The target is a bacterial phytanoyl-CoA dioxygenase: MNQNCQGLSKHEVQQYHDNGWIGPLTLISELEMAEFRKRLDIEIFEPALESKIDEKNFCHNRHLDNSTVYQLLTHPNLAKKAESILGPDIVLWRSNFQLKLPLSQQDEWDTGVPWHQDSAYFQPSPNVILSAWIAIDHVEKSNGCMQILSGSHKKLCPHIQNDGLEMFEKTADIDAFEPNNSIFIELNPGEFIFFDGSTLHSSLPNKSETRRLGISPRLTVPFVNLGERWSNSALMLTGKDYMGNFDIMLPPSL

The starting nanobody, numbered sequentially along its chain: QVQLVESGGGLVQPGGSLRLSCAASGFTISNNLMTWVRQAPGKGPEWIATIGPYGGTLYDDSTKGRFTISRDNAKNTLYLQMTSLKPEDTALYYCAKTTYMTLRGTDLEIDYRGPGTQVTVSS

Predicted starting complex, target first:
Amino acid sequence: MNQNCQGLSKHEVQQYHDNGWIGPLTLISELEMAEFRKRLDIEIFEPALESKIDEKNFCHNRHLDNSTVYQLLTHPNLAKKAESILGPDIVLWRSNFQLKLPLSQQDEWDTGVPWHQDSAYFQPSPNVILSAWIAIDHVEKSNGCMQILSGSHKKLCPHIQNDGLEMFEKTADIDAFEPNNSIFIELNPGEFIFFDGSTLHSSLPNKSETRRLGISPRLTVPFVNLGERWSNSALMLTGKDYMGNFDIMLPPSL
Amino acid sequence: QVQLVESGGGLVQPGGSLRLSCAASGFTISNNLMTWVRQAPGKGPEWIATIGPYGGTLYDDSTKGRFTISRDNAKNTLYLQMTSLKPEDTALYYCAKTTYMTLRGTDLEIDYRGPGTQVTVSS
């Protein structure tokens, strides 16, 4: 009972603001995540891979149409900790599965996710985005865990606009920052971190034979304007939308 | 040539304070993960604290709140302020230029380290 802390301590909140991230945090136990993983594999990943569905169609915003994803991303341990940073009125405006297949199952060479700051892509005004990275599988350096530059969130660096066939629309300009000396975010299933929208992060390719799967809910507050592109797929995580900047959707059917 | 030279160790009574310094030459500390590690006799090395190029800090839980990592970029010098010292803090303390680390400090890649400075906490 007394060890079931639902919020972050003041010291943890200060660390988040100083570093641009905080963790590891516990969402649910590894055993509980194994049950969620089984349901997600049956409901989402097995059908998608069998039918060769495009990743964009099964990995984005599944909190809106899959009750298992909704239950995971609205878990009290996430919501209460997010309230410690953002206050009582929180918008869940996007979620992304973060899938890297085992090496033997990759159709194309995995080049990893290049260094970037999410806020350079999403362009919130004011610049307030809180993301989580929640481990569904075990995540380590060899299967392509996230890496971050602690303290890097205080300034947006220039980003290069990628046109054509690039996997990532914007990447941080390598000449504008020091990409070395990162912290590798290794997580057990059911653990997560919070990170700021301006924290520089990347991931190396999955060169292992273990799947790497996580999920990233994207959170903000009602007074943030994300533009028409990012405002149409939102749920209230907690509290009320007192501004009308988002089209607030209903939870998915049970 | 990269060098790291620690100083400020010594004998101190329980409850006391020390400030360790690490003078760096041959590279710029503000561009790197800089780390304090300690090693007691007969034990493996123990990660204490890291400060990154962007000023972010990370601490081992056992010394959190008692130890503070900082740097002076003009002097190219890393510091560890230690307070509320206990006998179990007795160890050789050294600074390191770290190329990466994992979240819990369980895997550190040390590029260079100094020879260390001895801290002895004893009544």
């Amino acid at each position: 009972m007394n060890q079931n802390c639902q919020g972050l301590s003041k010291h943890e909140v200060q660390q988040y603001h100083d570093n641009g991230w905080i963790g590891p945090l516990t969402l649910i136990s590894e055993l509980e995540m194994a049950e969620f993983r089984k349901r997600l594999d049956i409901e989402i990943f097995e059908p998608a891979l069998e039918s060769k569905i495009d990743e964009k169609n099964f990995c984005h915003n599944r909190h809106l149409d899959n009750s298992t994803v909704y239950q995971l991303l609205t878990h009290p341990n996430l919501a209460k900790k997010a309230e410690s940073i953002l206050g009582p009125d929180i918008v869940l405006w996007r979620s992304n599965f973060q899938l890297k297949l085992p090496l033997s199952q990759q159709d194309e060479w995995d080049t990893g996710v290049p260094w970037h700051q999410d806020s350079a892509y999403f362009q919130p005004s004011p610049n307030v985005i809180l993301s989580a990275w929640i481990a569904i599988d075990h995540v380590e350096k060899s299967n392509g865990c996230m890496q971050i530059l602690s303290g890097s969130h205080k300034k947006l660096c220039p980003h290069i606009q990628n046109d054509g066939l690039e996997m990532f629309e914007k990447t941080a300009d390598i000449d504008a920052f020091e990409p070395n000396n990162s912290i590798f975010i290794e997580l057990n299933p059911g653990e997560f971190i919070f990170f700021d929208g301006s924290t520089l992060h990347s991931s190396l390719p999955n060169k292992s034979e273990t799947r790497r799967l996580g999920i990233s809910p994207r959170l903000t507050v009602p007074f943030v304007n994300l533009g028409e592109r990012w405002s149409n797929s939102a749920l209230m995580l907690t509290g009320k939308d007192y501004m009308g900047n988002f089209d607030i959707m209903l939870p998915p059917s049970l | 040539q990269v060098q790291l030279v620690e100083s400020g160790g010594g004998l101190v009574q329980p409850g006391g304070s020390l400030r360790l310094s690490c003078a760096a030459s041959g590279f710029t500390i503000s561009n790197n993960l800089m780390t304090w590690v300690r090693q007691a006799p007969g034990k493996g090395p123990e990660w204490i604290a890291t400060i990154g190029p962007y000023g972010g800090t990370l601490y081992d839980d056992s010394t959190k709140g008692r130890f503070t990592i900082s740097r002076d970029n003009a002097k190219n010098t890393l510091y560890l302020q230690m307070t509320s010292l206990k006998p179990e803090d007795t160890a050789l303390y050294y600074c390191a230029k770290t190329t990466y680390m994992t979240l819990r400090g369980t895997d550190l890649e040390i590029d260079y380290r100094g020879p260390g400075t001895q801290v002895t906490v004893s009544s």

All structures and binding changes described here are computed predictions, not experimental observations.

## Variant 1: L33S/T102V

Following L33S/T102V, the binder is predicted to bind far less tightly than the starting design, the first baseline. There, Leu33 in CDR1 rests against target Asn181, and Thr102 in CDR3 against target Glu186. The variant cannot be placed reliably on the target, so the contacts do not show which swap does the damage. Both are dropped.

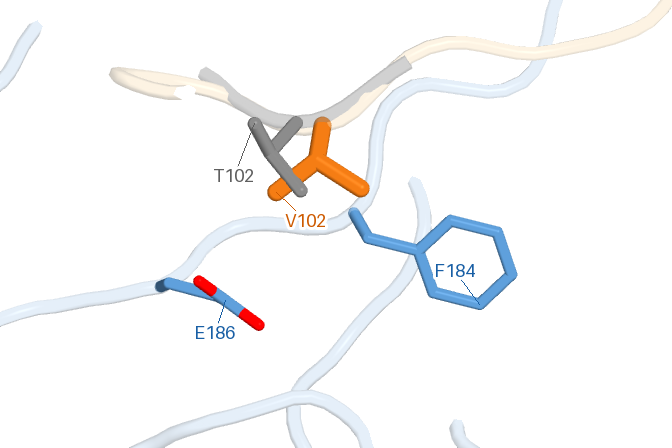
T102V near target Phe184 and Glu186, with the old side chain gray, the new one orange and target residues blue. Here and below, any dashes link polar atoms that lie close in one sampled model; only those that persist from model to model count as bonds in the text.

## Variant 2: Y54S/Y100E

Summary for Y54S/Y100E: a predicted setback. In the baseline, CDR2 Tyr54 lies against target Leu149, Gly151 and Ser152 and hydrogen-bonds to the Glu178 backbone, while CDR3 Tyr100 meets target Phe184. Losing two aromatic surfaces may explain the result, but the variant's binding mode is uncertain. The baseline stays.

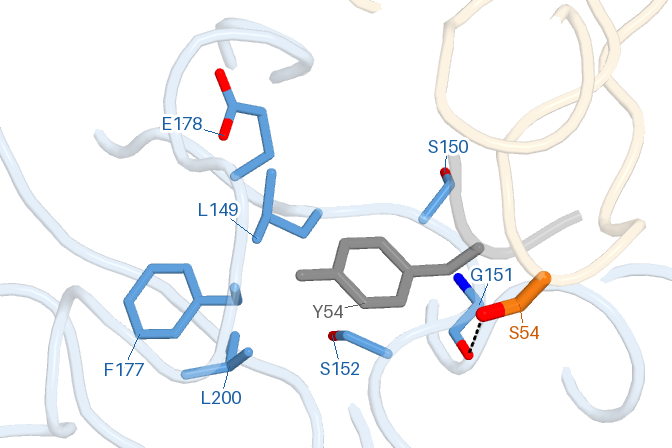
Y54S among target Leu149, Gly151, Ser152 and Glu178.

## Variant 3: P53A/D107E

With P53A/D107E, the binder's modelled hold on the target tightens. Ala53 in CDR2 gives up the proline's contact with target Asn181, and CDR3 position 107 has no lasting contact before or after. Elsewhere, binder Tyr100 gains packing with target Lys141, and binder Met101 with target Ile183. The benefit may therefore be indirect, and neither swap can be credited alone. Both enter the baseline.

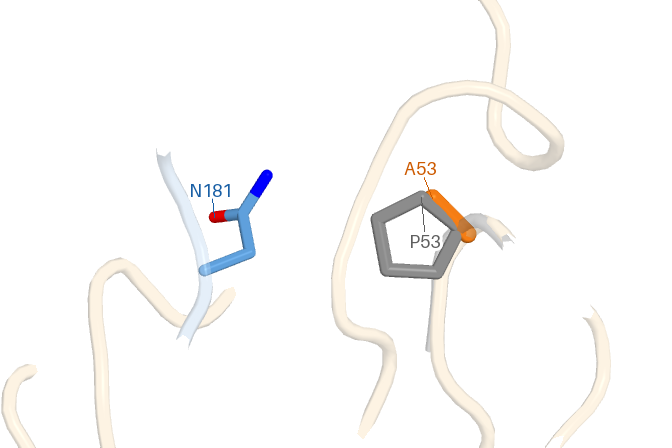
P53A beside target Asn181.

## Variant 4: Y100S/L103D

Following Y100S/L103D, binding is expected to be far weaker. Baseline Tyr100 contacts target Phe184 and hydrogen-bonds to Lys141. CDR3 Leu103 sits against target Trp21, Gly23, Pro24 and Ile185, a nonpolar patch likely to suit a charged aspartate poorly. No dependable complex emerges to confirm this, and neither swap is kept.

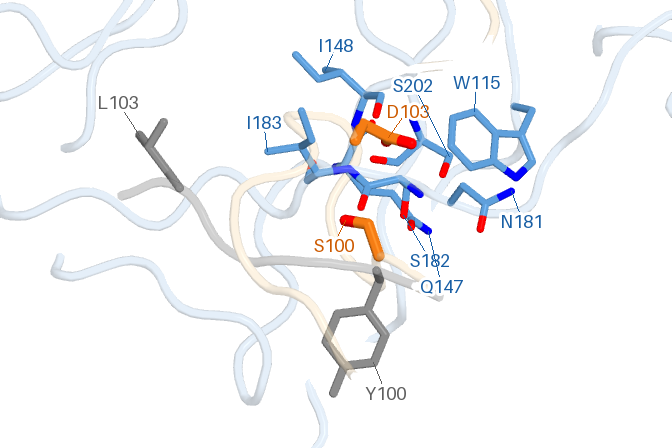
L103D and Y100S overlaid on the earlier design's pose, with target residues including Asn181, Ser182 and Ile183.

## Variant 5: L33I/L58W

Summary for L33I/L58W: a setback in predicted binding. Binder Ile33 keeps target Asn181 and adds Ser182. In CDR2, Trp58 keeps the leucine's contacts with target Trp21 and Ile183 and adds Ser150. These broader contacts do not explain the loss, and the pair is set aside.

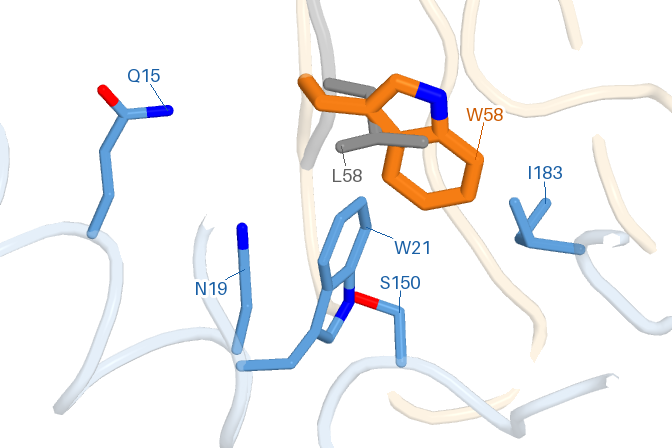
L58W near target Trp21, Ser150 and Ile183.

## Variant 6: L33R/T102Y

With L33R/T102Y, the computed hold loosens sharply. Larger side chains replace those that meet target Asn181 and Glu186, and no trustworthy placement results. Variant 1 also fares badly here without adding bulk, so the original residues may offer a specific fit. The baseline stands.

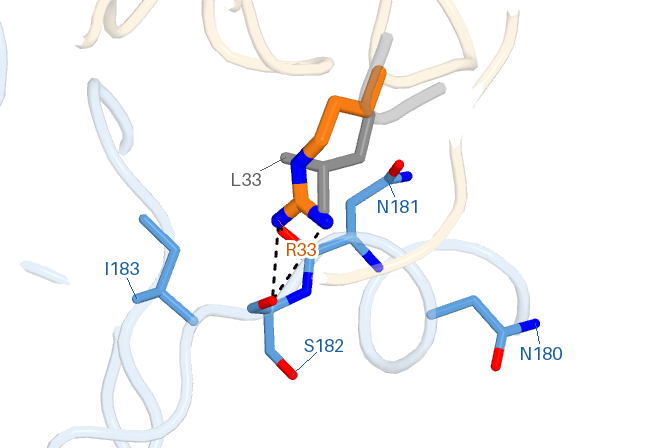
L33R beside target Asn180, Asn181, Ser182 and Ile183.

## Variant 7: N32I/G56H

Following N32I/G56H, the binder is predicted to bind less tightly. CDR1 position 32 only grazes target Asn181 either way. In CDR2, His56 leans on target Asn19 and Trp21, where glycine made little contact. Binder Leu33, Thr102 and Leu103 gain packing, but Tyr54 loses target Leu149, Ser152 and Glu178. The exchange appears unfavorable, and both swaps are dropped.

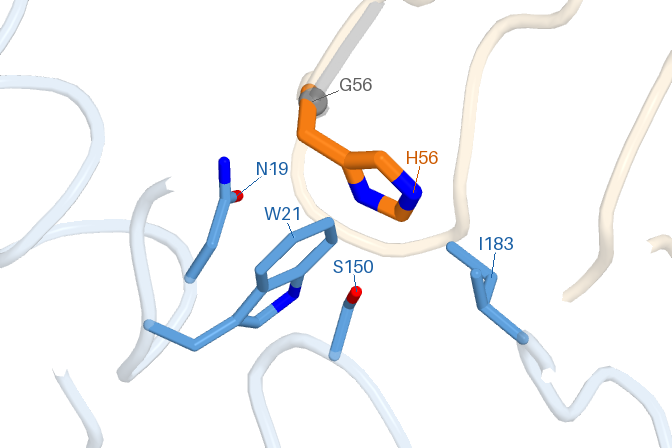
G56H near target Asn19 and Trp21, with the old binder overlaid on the new pose.

## Variant 8: G52L

Summary for G52L: a predicted improvement. Gly52 in CDR2 has no stable contact, whereas leucine reaches target Asn19 and Ile183, plausibly filling empty space. Binder Leu33 gains target Ile183, binder Tyr54 gains target Asp18, and the backbone of binder Gly55 hydrogen-bonds to target Asn19. Tyr54 loses the same contacts as in variant 7, so that loss alone probably does not explain the earlier setback. Leu52 joins the baseline.

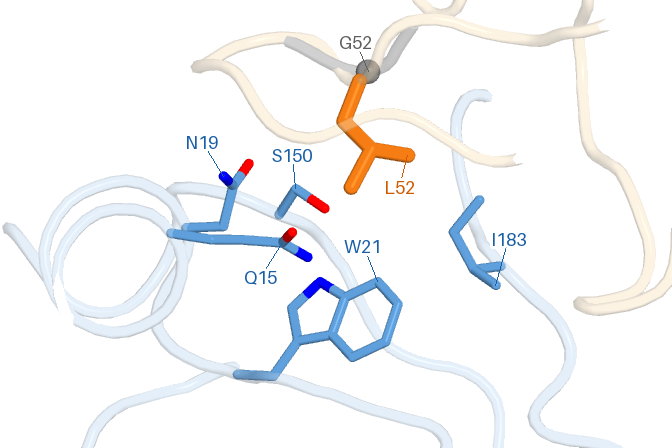
G52L near target Asn19, Trp21 and Ile183, with the old binder overlaid on the new pose.

## Variant 9: N32T

With N32T, the modelled hold is essentially unchanged. Threonine, like asparagine, only brushes target Asn181, suggesting that this side chain contributes little. The baseline retains Asn32.

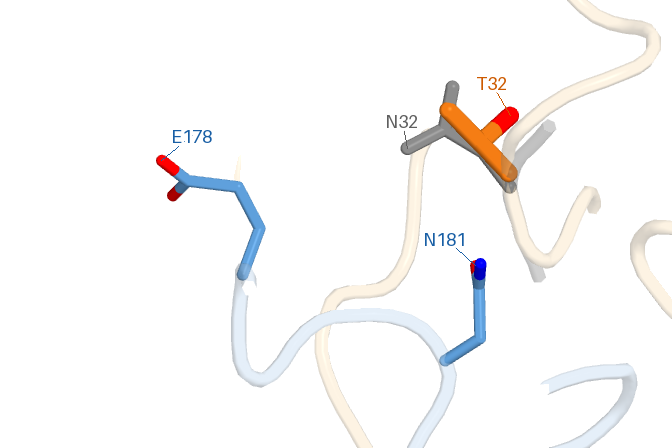
N32T near target Glu178 and Asn181.

## Variant 10: N31H

Following N31H, the binder is expected to bind about as tightly as the baseline. This CDR1 position goes from a faint contact with target Asn181 to a backbone hydrogen bond, which needs no particular side chain and brings no evident gain. The swap is not kept.

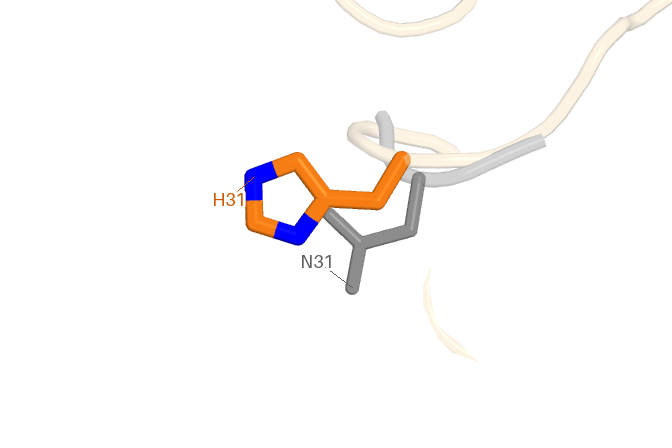
N31H, with no target residue close enough to be drawn.

## Variant 11: T99N/M101S

Summary for T99N/M101S: a large predicted setback. In baseline CDR3, Thr99 pairs backbone to backbone with target Asn181 and Ser182. Met101 does so with target Ser182 and Phe184 and also covers Ile183. The swaps may unsettle this strand-like pairing and remove nonpolar surface, though the variant's placement is too uncertain to tell. Both are discarded.

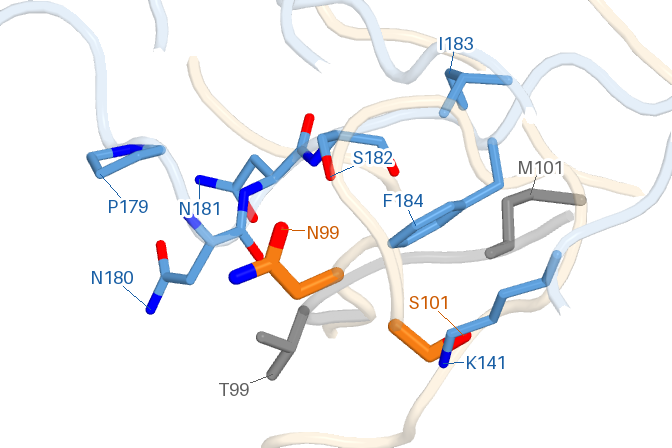
T99N and M101S overlaid on the earlier design's pose, along target Asn181 to Phe184.

## Variant 12: T98V/Y100W

With T98V/Y100W, the predicted hold tightens. CDR3 position 98 only skims target Asn181 before and after. Binder Trp100 lies against target Lys141 and Phe184, giving up the tyrosine's hydrogen bond to Lys141 and its contact with Ser182. The broader ring may better cover the phenyl group and the lysine's hydrocarbon stem, but Val98 could contribute too. Both are carried forward.

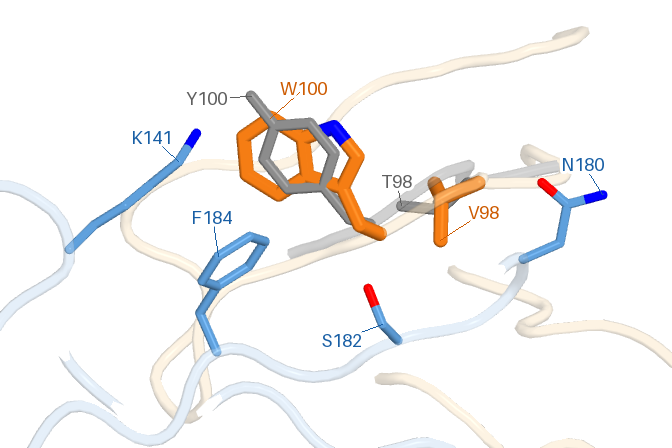
Y100W and T98V near target Lys141, Ser182 and Phe184.

## Variant 13: L33F/L103D

Following L33F/L103D, computed binding is far weaker. Baseline Leu33 fits against target Asn181 and Ile183, and Leu103 against target Trp21, Pro24, Ile183 and Ile185. As in variant 4, the complex is poorly defined and charge on a nonpolar patch is a likely cause, though the bulkier Phe33 may also hurt. Both leucines stay.

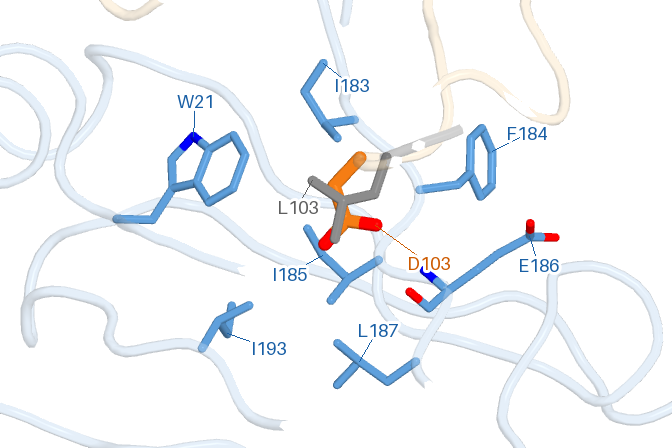
L103D overlaid on the earlier design's pose, near target Trp21, Ile183 and Ile185.

## Variant 14: L52E/E109D

Summary for L52E/E109D: a modelled setback. Binder Glu52 keeps target Ile183 and hydrogen-bonds to Ser150, but loses the leucine's contacts with Asn19 and Trp21. Binder Leu33 also lets go of Ile183, and Gly55 of Asn19. CDR3 position 109 has no persistent contact in either form. The new bonds may not repay the cost of stripping water from a carboxylate. The baseline is retained.

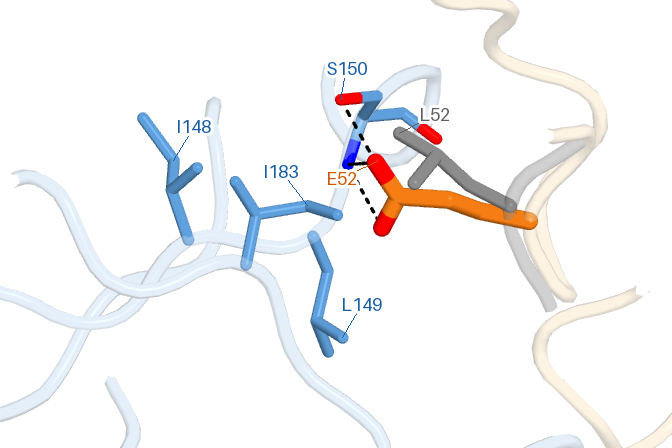
L52E near target Ser150 and Ile183, with the old binder overlaid on the new pose.

## Variant 15: G55N/R104I

With G55N/R104I, the predicted hold loosens greatly. CDR3 Arg104 forms a salt bridge with target Glu191, whereas isoleucine finds no steady partner. Binder Asn55 loses the backbone bond to target Asn19, and binder Thr106 its hydrogen bond to target Glu186. These lost polar links probably account for the drop, and neither swap is kept.

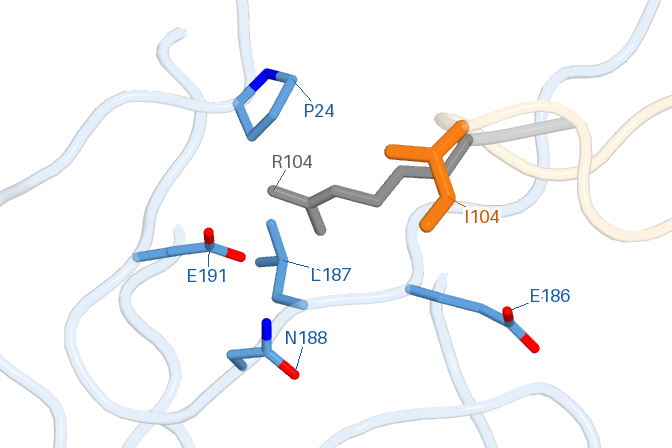
R104I near target Pro24, Glu186 and Glu191.

## Variant 16: G55H

Following G55H, expected binding is about level with the baseline. Like Asn55, histidine loses the backbone bond and only grazes target Asp18 and Asn19, while binder Tyr54 gains target Lys154. That bond thus seems dispensable, pointing to R104I as the likelier cause in variant 15. Gly55 stays.

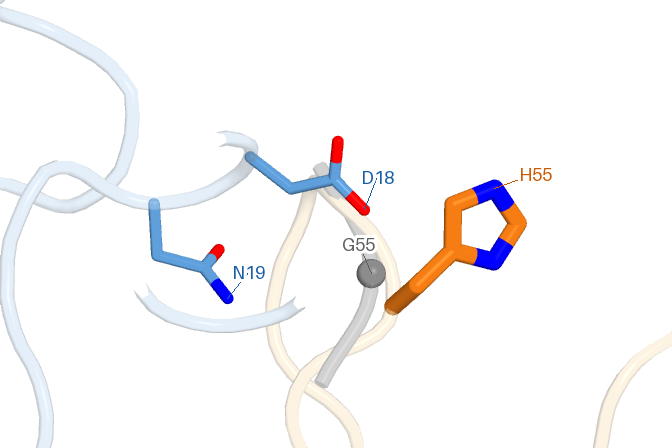
G55H beside target Asp18 and Asn19.

## Variant 17: Y54S

Summary for Y54S: a neutral change in predicted binding. Binder Ser54 trades the ring's contacts with target Ser150 and Gly151 for a hydrogen bond to Asn19. Among other shifts, binder Leu52 loses target Asn19 and Trp21, while binder Arg104 bonds to the target Glu186 backbone. This hints that Y100E drives the loss in variant 2, although the baseline differs. Tyr54 is retained.

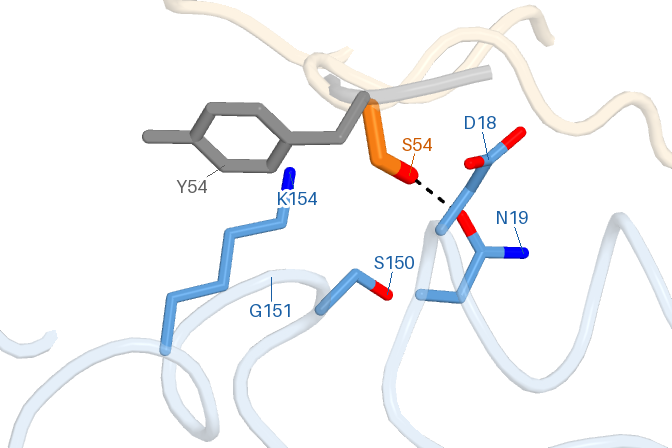
Y54S near target Asn19, Ser150 and Gly151.

## What the predictions favor

The best design is variant 12, which carries G52L/P53A/T98V/Y100W/D107E and is predicted to bind far better than the start, with a confidently modelled interface.

Its sequence: QVQLVESGGGLVQPGGSLRLSCAASGFTISNNLMTWVRQAPGKGPEWIATILAYGGTLYDDSTKGRFTISRDNAKNTLYLQMTSLKPEDTALYYCAKVTWMTLRGTELEIDYRGPGTQVTVSS

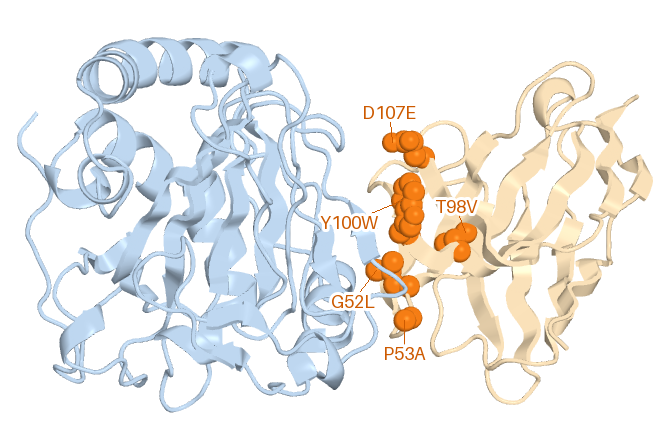
The final complex, with the target pale blue, the binder pale orange and side chains that differ from the start as orange spheres.

The predictions favor a CDR3 whose backbone, at positions 99, 101 and 103, pairs with target Asn181, Ser182 and Phe184. Alongside Thr99, Met101 and Thr102, they favor a large aromatic at 100 against target Lys141 and Phe184, leucine at 103 on the patch around target Trp21 and Ile185, and arginine at 104 facing target Glu191. Outside CDR3, leucines at 33 and 52 both meet target Ile183. Only Leu52 has its benefit isolated by a single swap; the other preferences are inferred from pairs.

Binder positions 31, 32, 54 and 55 tolerate the single swaps tried. The predictions argue against acidic side chains at 52, 100 and 103, against replacing Leu33 or the Thr99 and Met101 pair, and against removing the positive charge at 104.